Exploring a nanobody interface with RsfS

The target is the bacterial ribosomal silencing factor RsfS: MTSDELVKKIADLALDKKAKQITILNLKEIIDYADYFILMTGESSLQIKAISDHIEDELAKQGIKAYSKEGYDYLRWVLLDYVDVVVHIFNHETREFYGIERLYADAKMELITEEEL

The starting binder is a 122-residue nanobody: QVQLQESGGGLVQPGGSLRLSCSASGSLSSINDVGWYRQALGKQRELVANIDSAGDTYYIDSVKGRFTISRDNAKNMVYLQMNSLKPEDTAVYFCNALKVEFSGRIHLSDYWGQGTQVTVSS

The two are predicted to dock like this:
Amino acid sequence: MTSDELVKKIADLALDKKAKQITILNLKEIIDYADYFILMTGESSLQIKAISDHIEDELAKQGIKAYSKEGYDYLRWVLLDYVDVVVHIFNHETREFYGIERLYADAKMELITEEEL
Amino acid sequence: QVQLQESGGGLVQPGGSLRLSCSASGSLSSINDVGWYRQALGKQRELVANIDSAGDTYYIDSVKGRFTISRDNAKNMVYLQMNSLKPEDTAVYFCNALKVEFSGRIHLSDYWGQGTQVTVSS
């Protein structure tokens, strides 16, 4: 599965659990270690856990495992590293504070909405 | 790089108070978030309270108004004042610290204490 296919699959999986503000940052010409960040917001610790678990479980069915998982016990920011695609699942306050979008303002940005289901 | 040790747990009657302390072996001044989690028997660990590097606090609804988190970076200490304790607050309480690294690939490093038992019973 290419990084282009993987990031779209992750977006679909995030929508299954009603993740909000799903945003794909294209980093192919910006950084050298990943092609995409995909950012999303959960409205509770329980929803953040559900989104993270769903992404992992469904990708594992296709033989795709995260290189690393960080922040999972913290549940205010979960990072799933699929090498070329890095998943960031935040609560609202943490997303606003760290401002990943502002850090990578030069990246091409794609917003994913429920209409695309 | 950071070792956390909780203290202050124990047995208390409903309506009582306890103050939990967490000492860090490393500097808390470089730590983004510190917090308290709890795990009741047969349940998953849950967040109780968090305080970030700006001093902004968060509490789960069941403890709002009863619990207060604070951090003292100069002393490398985190505290949880627990008032008006209820049997439902019975759990092992864990201190947690989160460090965020932005140099190169983003990394989150979380550190956990061994836990301290809080038991609220008549």

At the site, the nanobody's CDR3 loop lies across a hydrophobic patch formed by the target's Phe37, Trp77, Leu79, Tyr98 and Leu103, with polar contacts to its Tyr33, Glu70 and Asp81. The nanobody's framework meets target Tyr74 and Arg76. Numbering runs sequentially along each chain, without an antibody scheme.

All structures and binding changes here come from computation, not measurement. Each mutant is built on the best design so far, the baseline.

1. How would binding shift with H107N and L108I in CDR3? Prediction: it would weaken sharply. Binder His107 hydrogen-bonds to target Glu70, while binder Leu108 packs against the target's Glu70, Trp77 and Leu79. The mutant has no reliable pose, so a shorter polar group or branching nearer the backbone may fit poorly here.

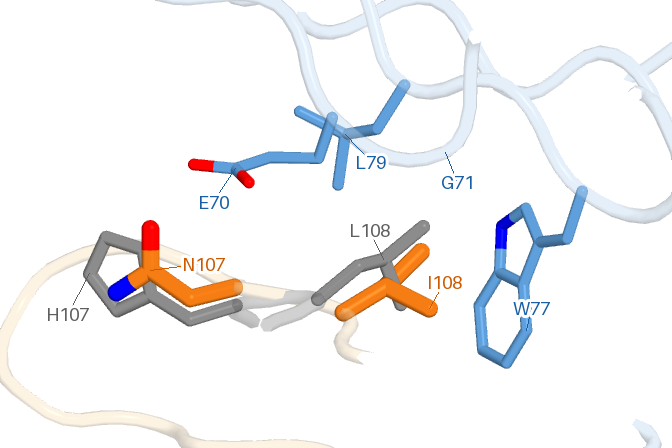
H107N and L108I near target Glu70, Trp77 and Leu79, with old side chains gray, new ones orange and target residues blue. Only one of the repeated predictions is pictured each time, with dashes for its possible hydrogen bonds; the text follows the consensus of the predictions, so the two can differ.

2. Does the I106K, L108Y mutant retain less affinity than the baseline? Prediction: yes, far less. Binder Ile106 rests on the target's Phe37, Trp77 and Leu79, and the mutant cannot be placed with confidence. Lysine may bury a charge there, while tyrosine may crowd the space the binder's Leu108 fills.

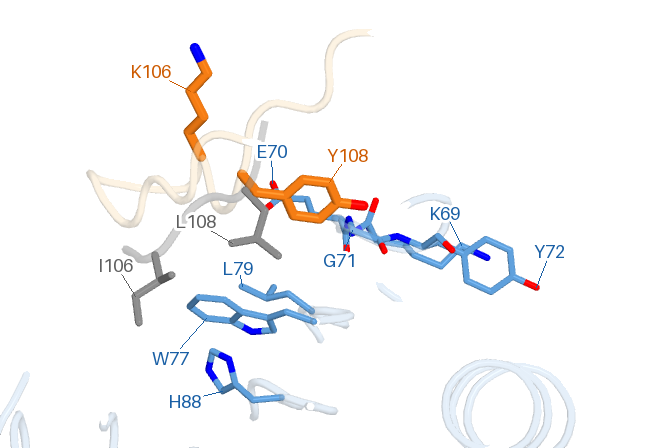
I106K and L108Y, overlaid on the earlier pose, near target Glu70, Trp77 and Leu79.

3. Do V100P and R105K in CDR3 enhance affinity? Prediction: yes, enhanced. Proline keeps valine's packing on target Trp77 and Tyr98 and may stiffen the loop. Lysine preserves the salt bridge to target Asp81, though it loses a hydrogen bond to target Tyr33's backbone. In CDR1, binder Asn32 now engages the target's Thr94, Phe97 and Tyr98. Both mutations join the baseline.

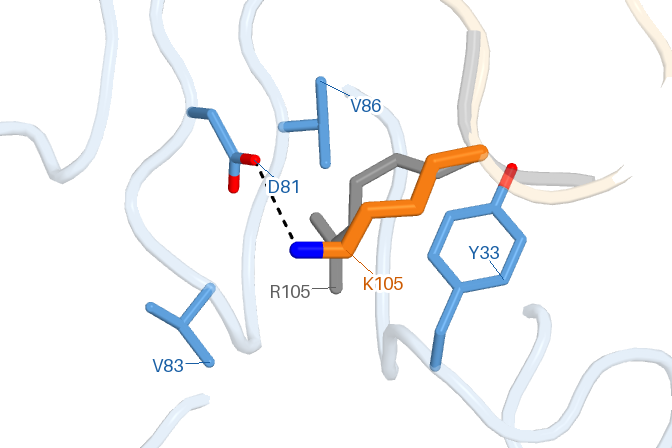
R105K beside target Tyr33 and Asp81.

4. Is G104L with I106T a neutral change for binding? Prediction: no, it is highly detrimental. Binder Gly104 only grazes target Tyr33, but binder Ile106 fills the hydrophobic patch. No dependable pose emerges; a smaller, polar threonine could leave that patch underfilled, though the leucine may share the blame.

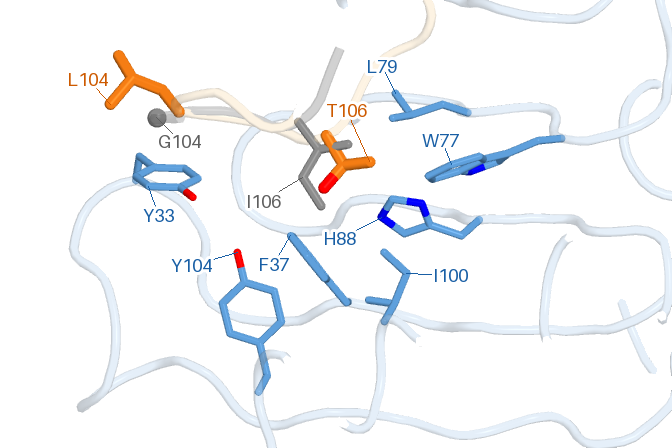
G104L and I106T among target Tyr33, Phe37, Trp77 and Leu79.

5. What would F102V and G104F do to binding? Prediction: they would likely weaken it. Binder Phe102 packs against the target's Trp77, Tyr98, Ile100 and Leu103, whereas valine makes no lasting contact. The new binder Phe104 does pack on target Tyr33, apparently too little to compensate.

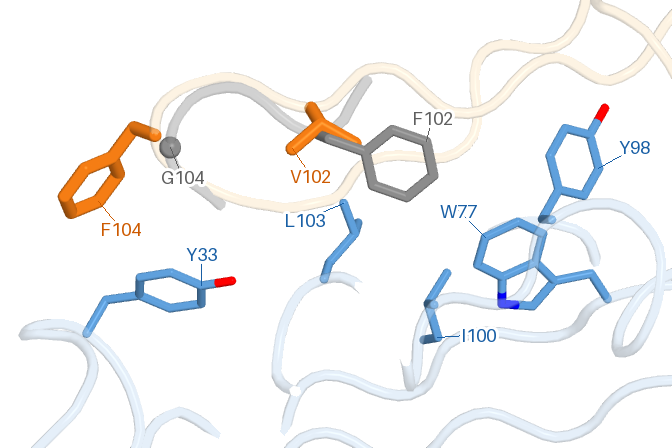
F102V and G104F with target Tyr33, Trp77, Tyr98 and Leu103.

6. Does the N50Y, H107Y mutant have less affinity than the baseline? Prediction: yes, much less. In CDR2, tyrosine packs on target Arg76, which binder Asn50 only brushes. At binder position 107, however, the hydrogen bond to target Glu70 disappears. These contacts alone hardly explain so large a drop.

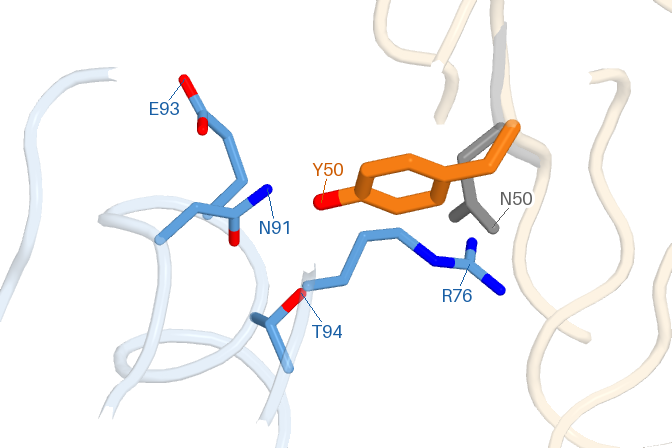
N50Y near target Arg76, with the old binder overlaid on the new pose.

7. Do N32V and K105W improve affinity? Prediction: no, it is greatly diminished. Valine cannot reproduce binder Asn32's side-chain hydrogen bond to target Thr94, and tryptophan cannot replace binder Lys105's salt bridge to target Asp81. Either loss could explain why the pose becomes uncertain.

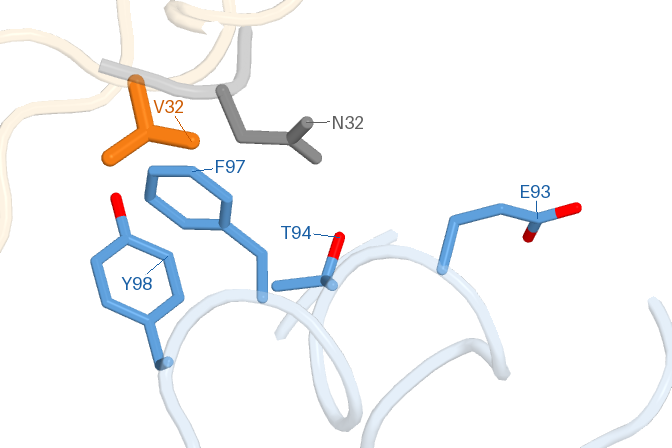
N32V beside target Thr94, Phe97 and Tyr98.

8. Are S30T, D52S and L108Y together neutral? Prediction: no, they are very harmful. Binder Ser30 lies at the interface's edge, and replacing binder Asp52 removes a like charge near target Glu93. Yet no convincing pose results. Tyrosine at binder position 108 is again a suspect, though never tested alone.

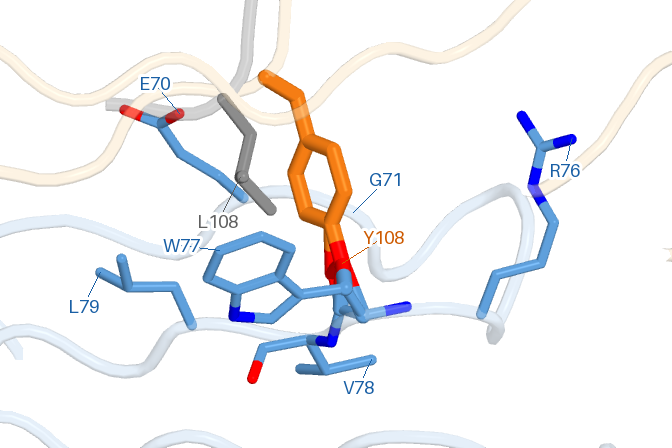
L108Y near target Glu70, Trp77 and Leu79.

9. How would binding respond to N32M, S53W and P100I? Prediction: it would probably fall steeply. Methionine gives up binder Asn32's amide, tryptophan adds bulk where binder Ser53 meets target Phe97, and isoleucine replaces the proline ring against target Trp77 and Tyr98. With no trustworthy pose, their effects cannot be separated.

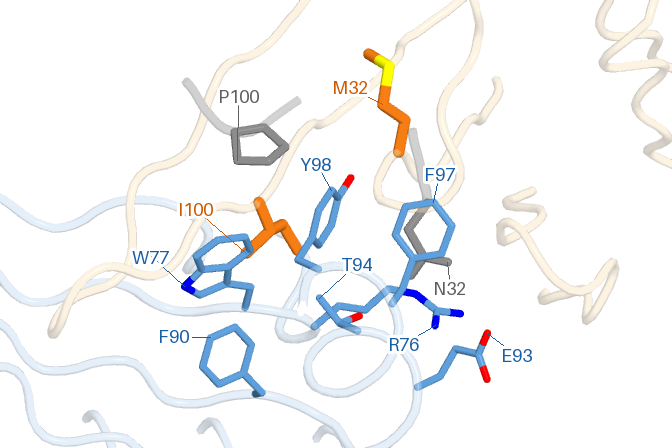
N32M and P100I, overlaid on the earlier pose, near target Trp77, Thr94 and Tyr98.

10. Does the CDR2 mutant D52N, S53N retain less affinity than the baseline? Prediction: no, it holds more. Binder Asp52 sits close to the equally negative target Glu93. Asparagine, similar in shape but neutral, hydrogen-bonds to it instead, plausibly turning repulsion into attraction. Binder Asn53 keeps serine's packing on target Phe97. Both mutations carry forward.

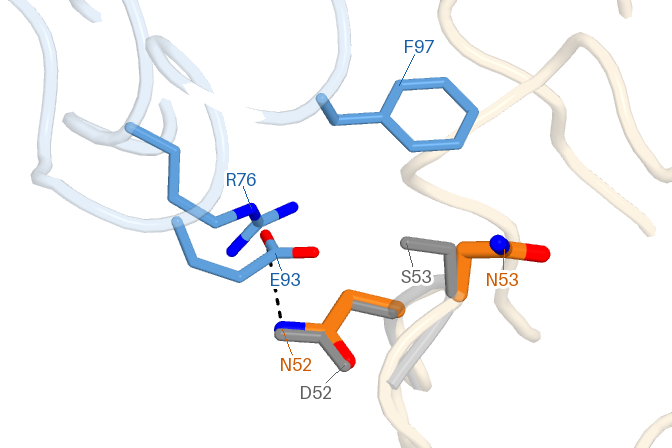
D52N and S53N with target Arg76, Glu93 and Phe97.

11. Do L98P and G104Q in CDR3 raise affinity? Prediction: no, they lower it substantially. Binder Leu98 packs on target Tyr74, and proline could shorten that reach and distort the backbone. Glutamine adds a side chain near target Tyr33, but the pose is too uncertain to judge it.

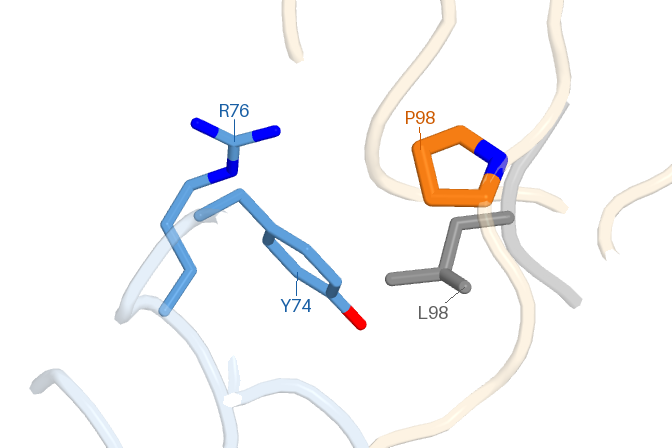
L98P, overlaid on the earlier pose, near target Tyr74 and Arg76.

12. Is I31V with N32S neutral for binding? Prediction: no, it is strongly detrimental. Binder position 31 is peripheral before and after. Serine keeps the backbone hydrogen bond to target Tyr98 but loses binder Asn32's bonds to target Glu93 and Thr94 and its packing on target Phe97. Asparagine's reach seems to matter.

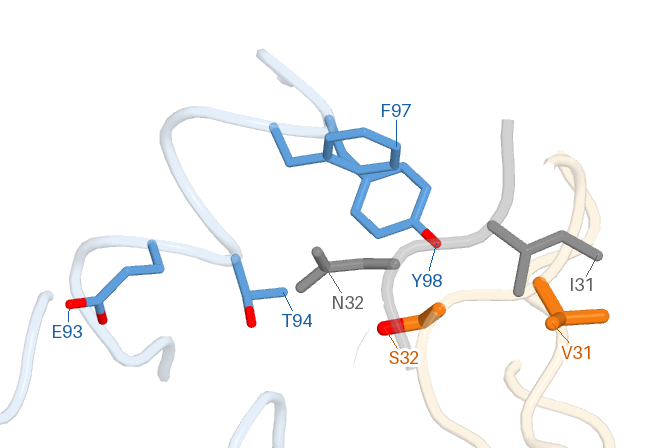
I31V and N32S near target Glu93, Thr94, Phe97 and Tyr98.

13. How would binding change with N53D, F102L and G104T? Prediction: it would likely weaken a great deal. Aspartate still packs on target Phe97 but adds negative charge near an acidic region. Leucine only skims the target's Trp77, Ile100 and Leu103, where binder Phe102 packs, and threonine adds little against target Tyr33. As with valine, binder position 102 looks underfilled.

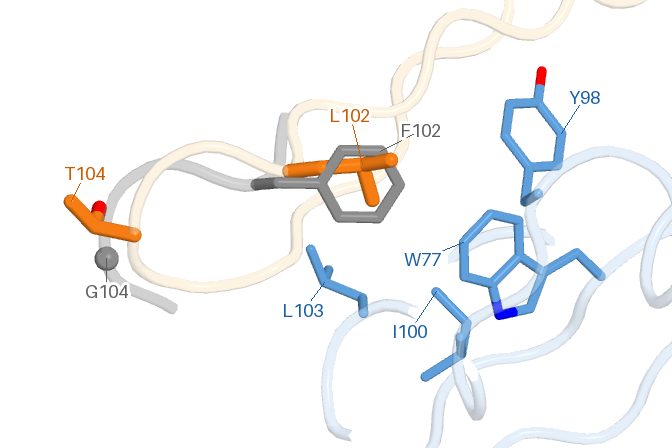
F102L and G104T with target Trp77, Tyr98, Ile100 and Leu103.

14. Does the D33G, G104D mutant keep less affinity than the baseline? Prediction: yes, considerably less. In CDR1, binder Asp33 forms a salt bridge with target Arg76, which glycine cannot. Aspartate at binder position 104 may also be unwelcome near target Asp32. The complex has no well-defined pose.

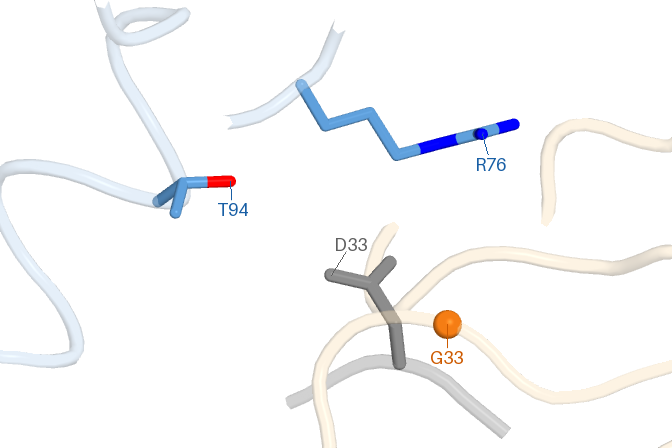
D33G near target Arg76 and Thr94.

15. Do G55R, F102W and G104Y enhance affinity? Prediction: yes, they do. Binder Tyr104 packs on target Tyr33 and hydrogen-bonds to target Asp32, a bond phenylalanine cannot offer. Binder Trp102 packs on target Tyr98 and Leu103, while binder Arg55 finds no steady partner. Elsewhere, the binder gains hydrogen bonds to target Asp73 and Tyr74, although its His107 loses the bond to target Glu70 and its Ile106 leaves target Leu79. All three mutations enter the baseline.

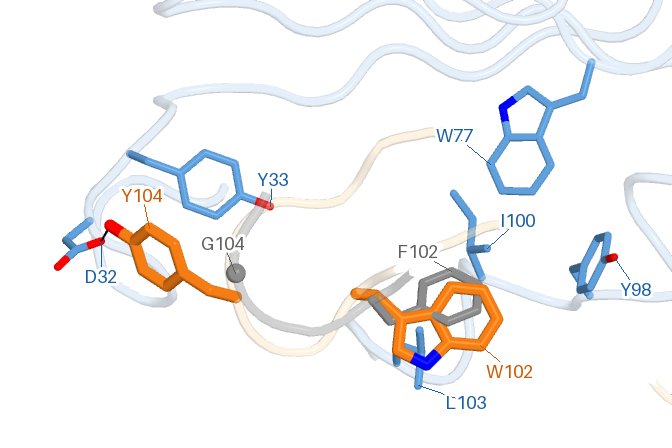
F102W and G104Y with target Asp32, Tyr33, Tyr98 and Leu103.

16. Are T57I and Y104G neutral together? Prediction: no, they are severely detrimental. Binder Thr57 only grazes target Arg76, and isoleucine drops that contact. Glycine gives up the packing on target Tyr33 and the bond to target Asp32. The recently gained bonds to target Asp73 and Tyr74 also go, despite a new one from binder Asp110 to Tyr74. Losing the tyrosine is the likelier cause.

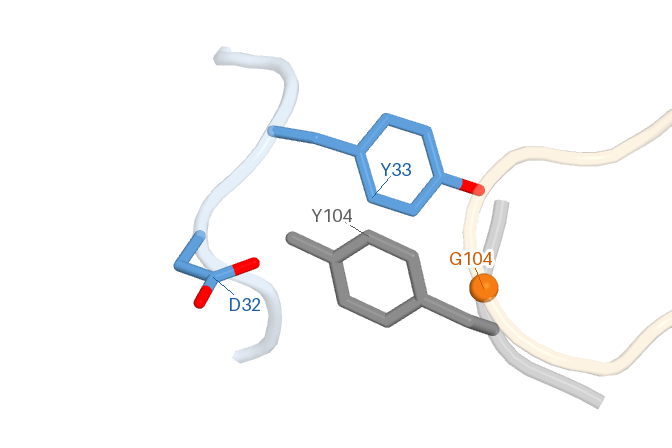
Y104G beside target Asp32 and Tyr33.

17. How would binding shift with L98K, I106E and H107L? Prediction: it would probably weaken markedly. Lysine still packs on target Tyr74, and leucine gains packing on target Leu79. Glutamate hydrogen-bonds to target Tyr104 but loses binder Ile106's contacts with the target's Trp77, His88 and Ile100. Like lysine and threonine at 106, it seems too polar for this patch.

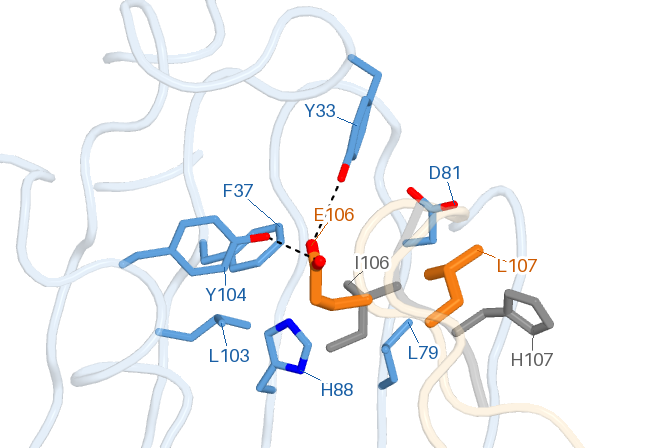
I106E and H107L among target Phe37, Leu79, His88 and Tyr104.

The best design is mutant 15, which carries D52N, S53N, G55R, V100P, F102W, G104Y and R105K. It has a confidently modelled interface and is predicted to bind far better than the starting nanobody.

Its sequence is: QVQLQESGGGLVQPGGSLRLSCSASGSLSSINDVGWYRQALGKQRELVANINNARDTYYIDSVKGRFTISRDNAKNMVYLQMNSLKPEDTAVYFCNALKPEWSYKIHLSDYWGQGTQVTVSS

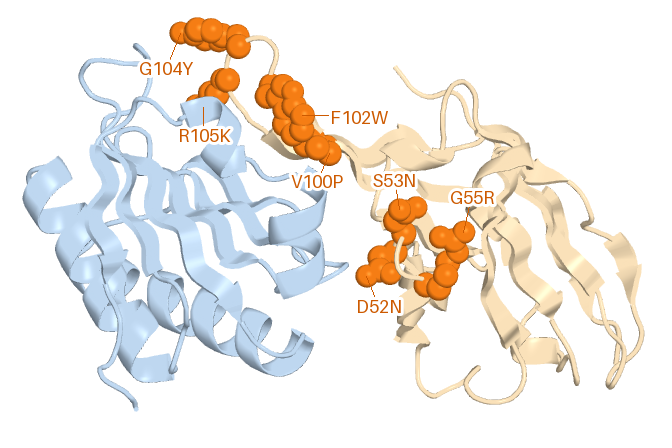
The final complex, with the target pale blue, the binder pale orange and side chains that differ from the start as orange spheres.

So what does RsfS want from a binder? Since the mutations came in groups, preferences at single positions are inferences. The predictions favor a hydrophobic CDR3 over the patch around target Trp77: proline at binder position 100, a large aromatic at 102, isoleucine at 106 and leucine at 108. Beside these, they favor binder Tyr104 against target Asp32 and Tyr33, a positive binder residue at 105 for target Asp81, and binder Leu98 against target Tyr74.

In CDR1 and CDR2, they favor asparagines at binder positions 32 and 52 to hydrogen-bond with target Glu93, the former also reaching target Thr94, and binder Asp33 to pair with target Arg76. They argue against shrinking binder position 102, putting polar or charged groups at 106, enlarging 108, replacing the amide at 32, or facing target Glu93 with a negative charge.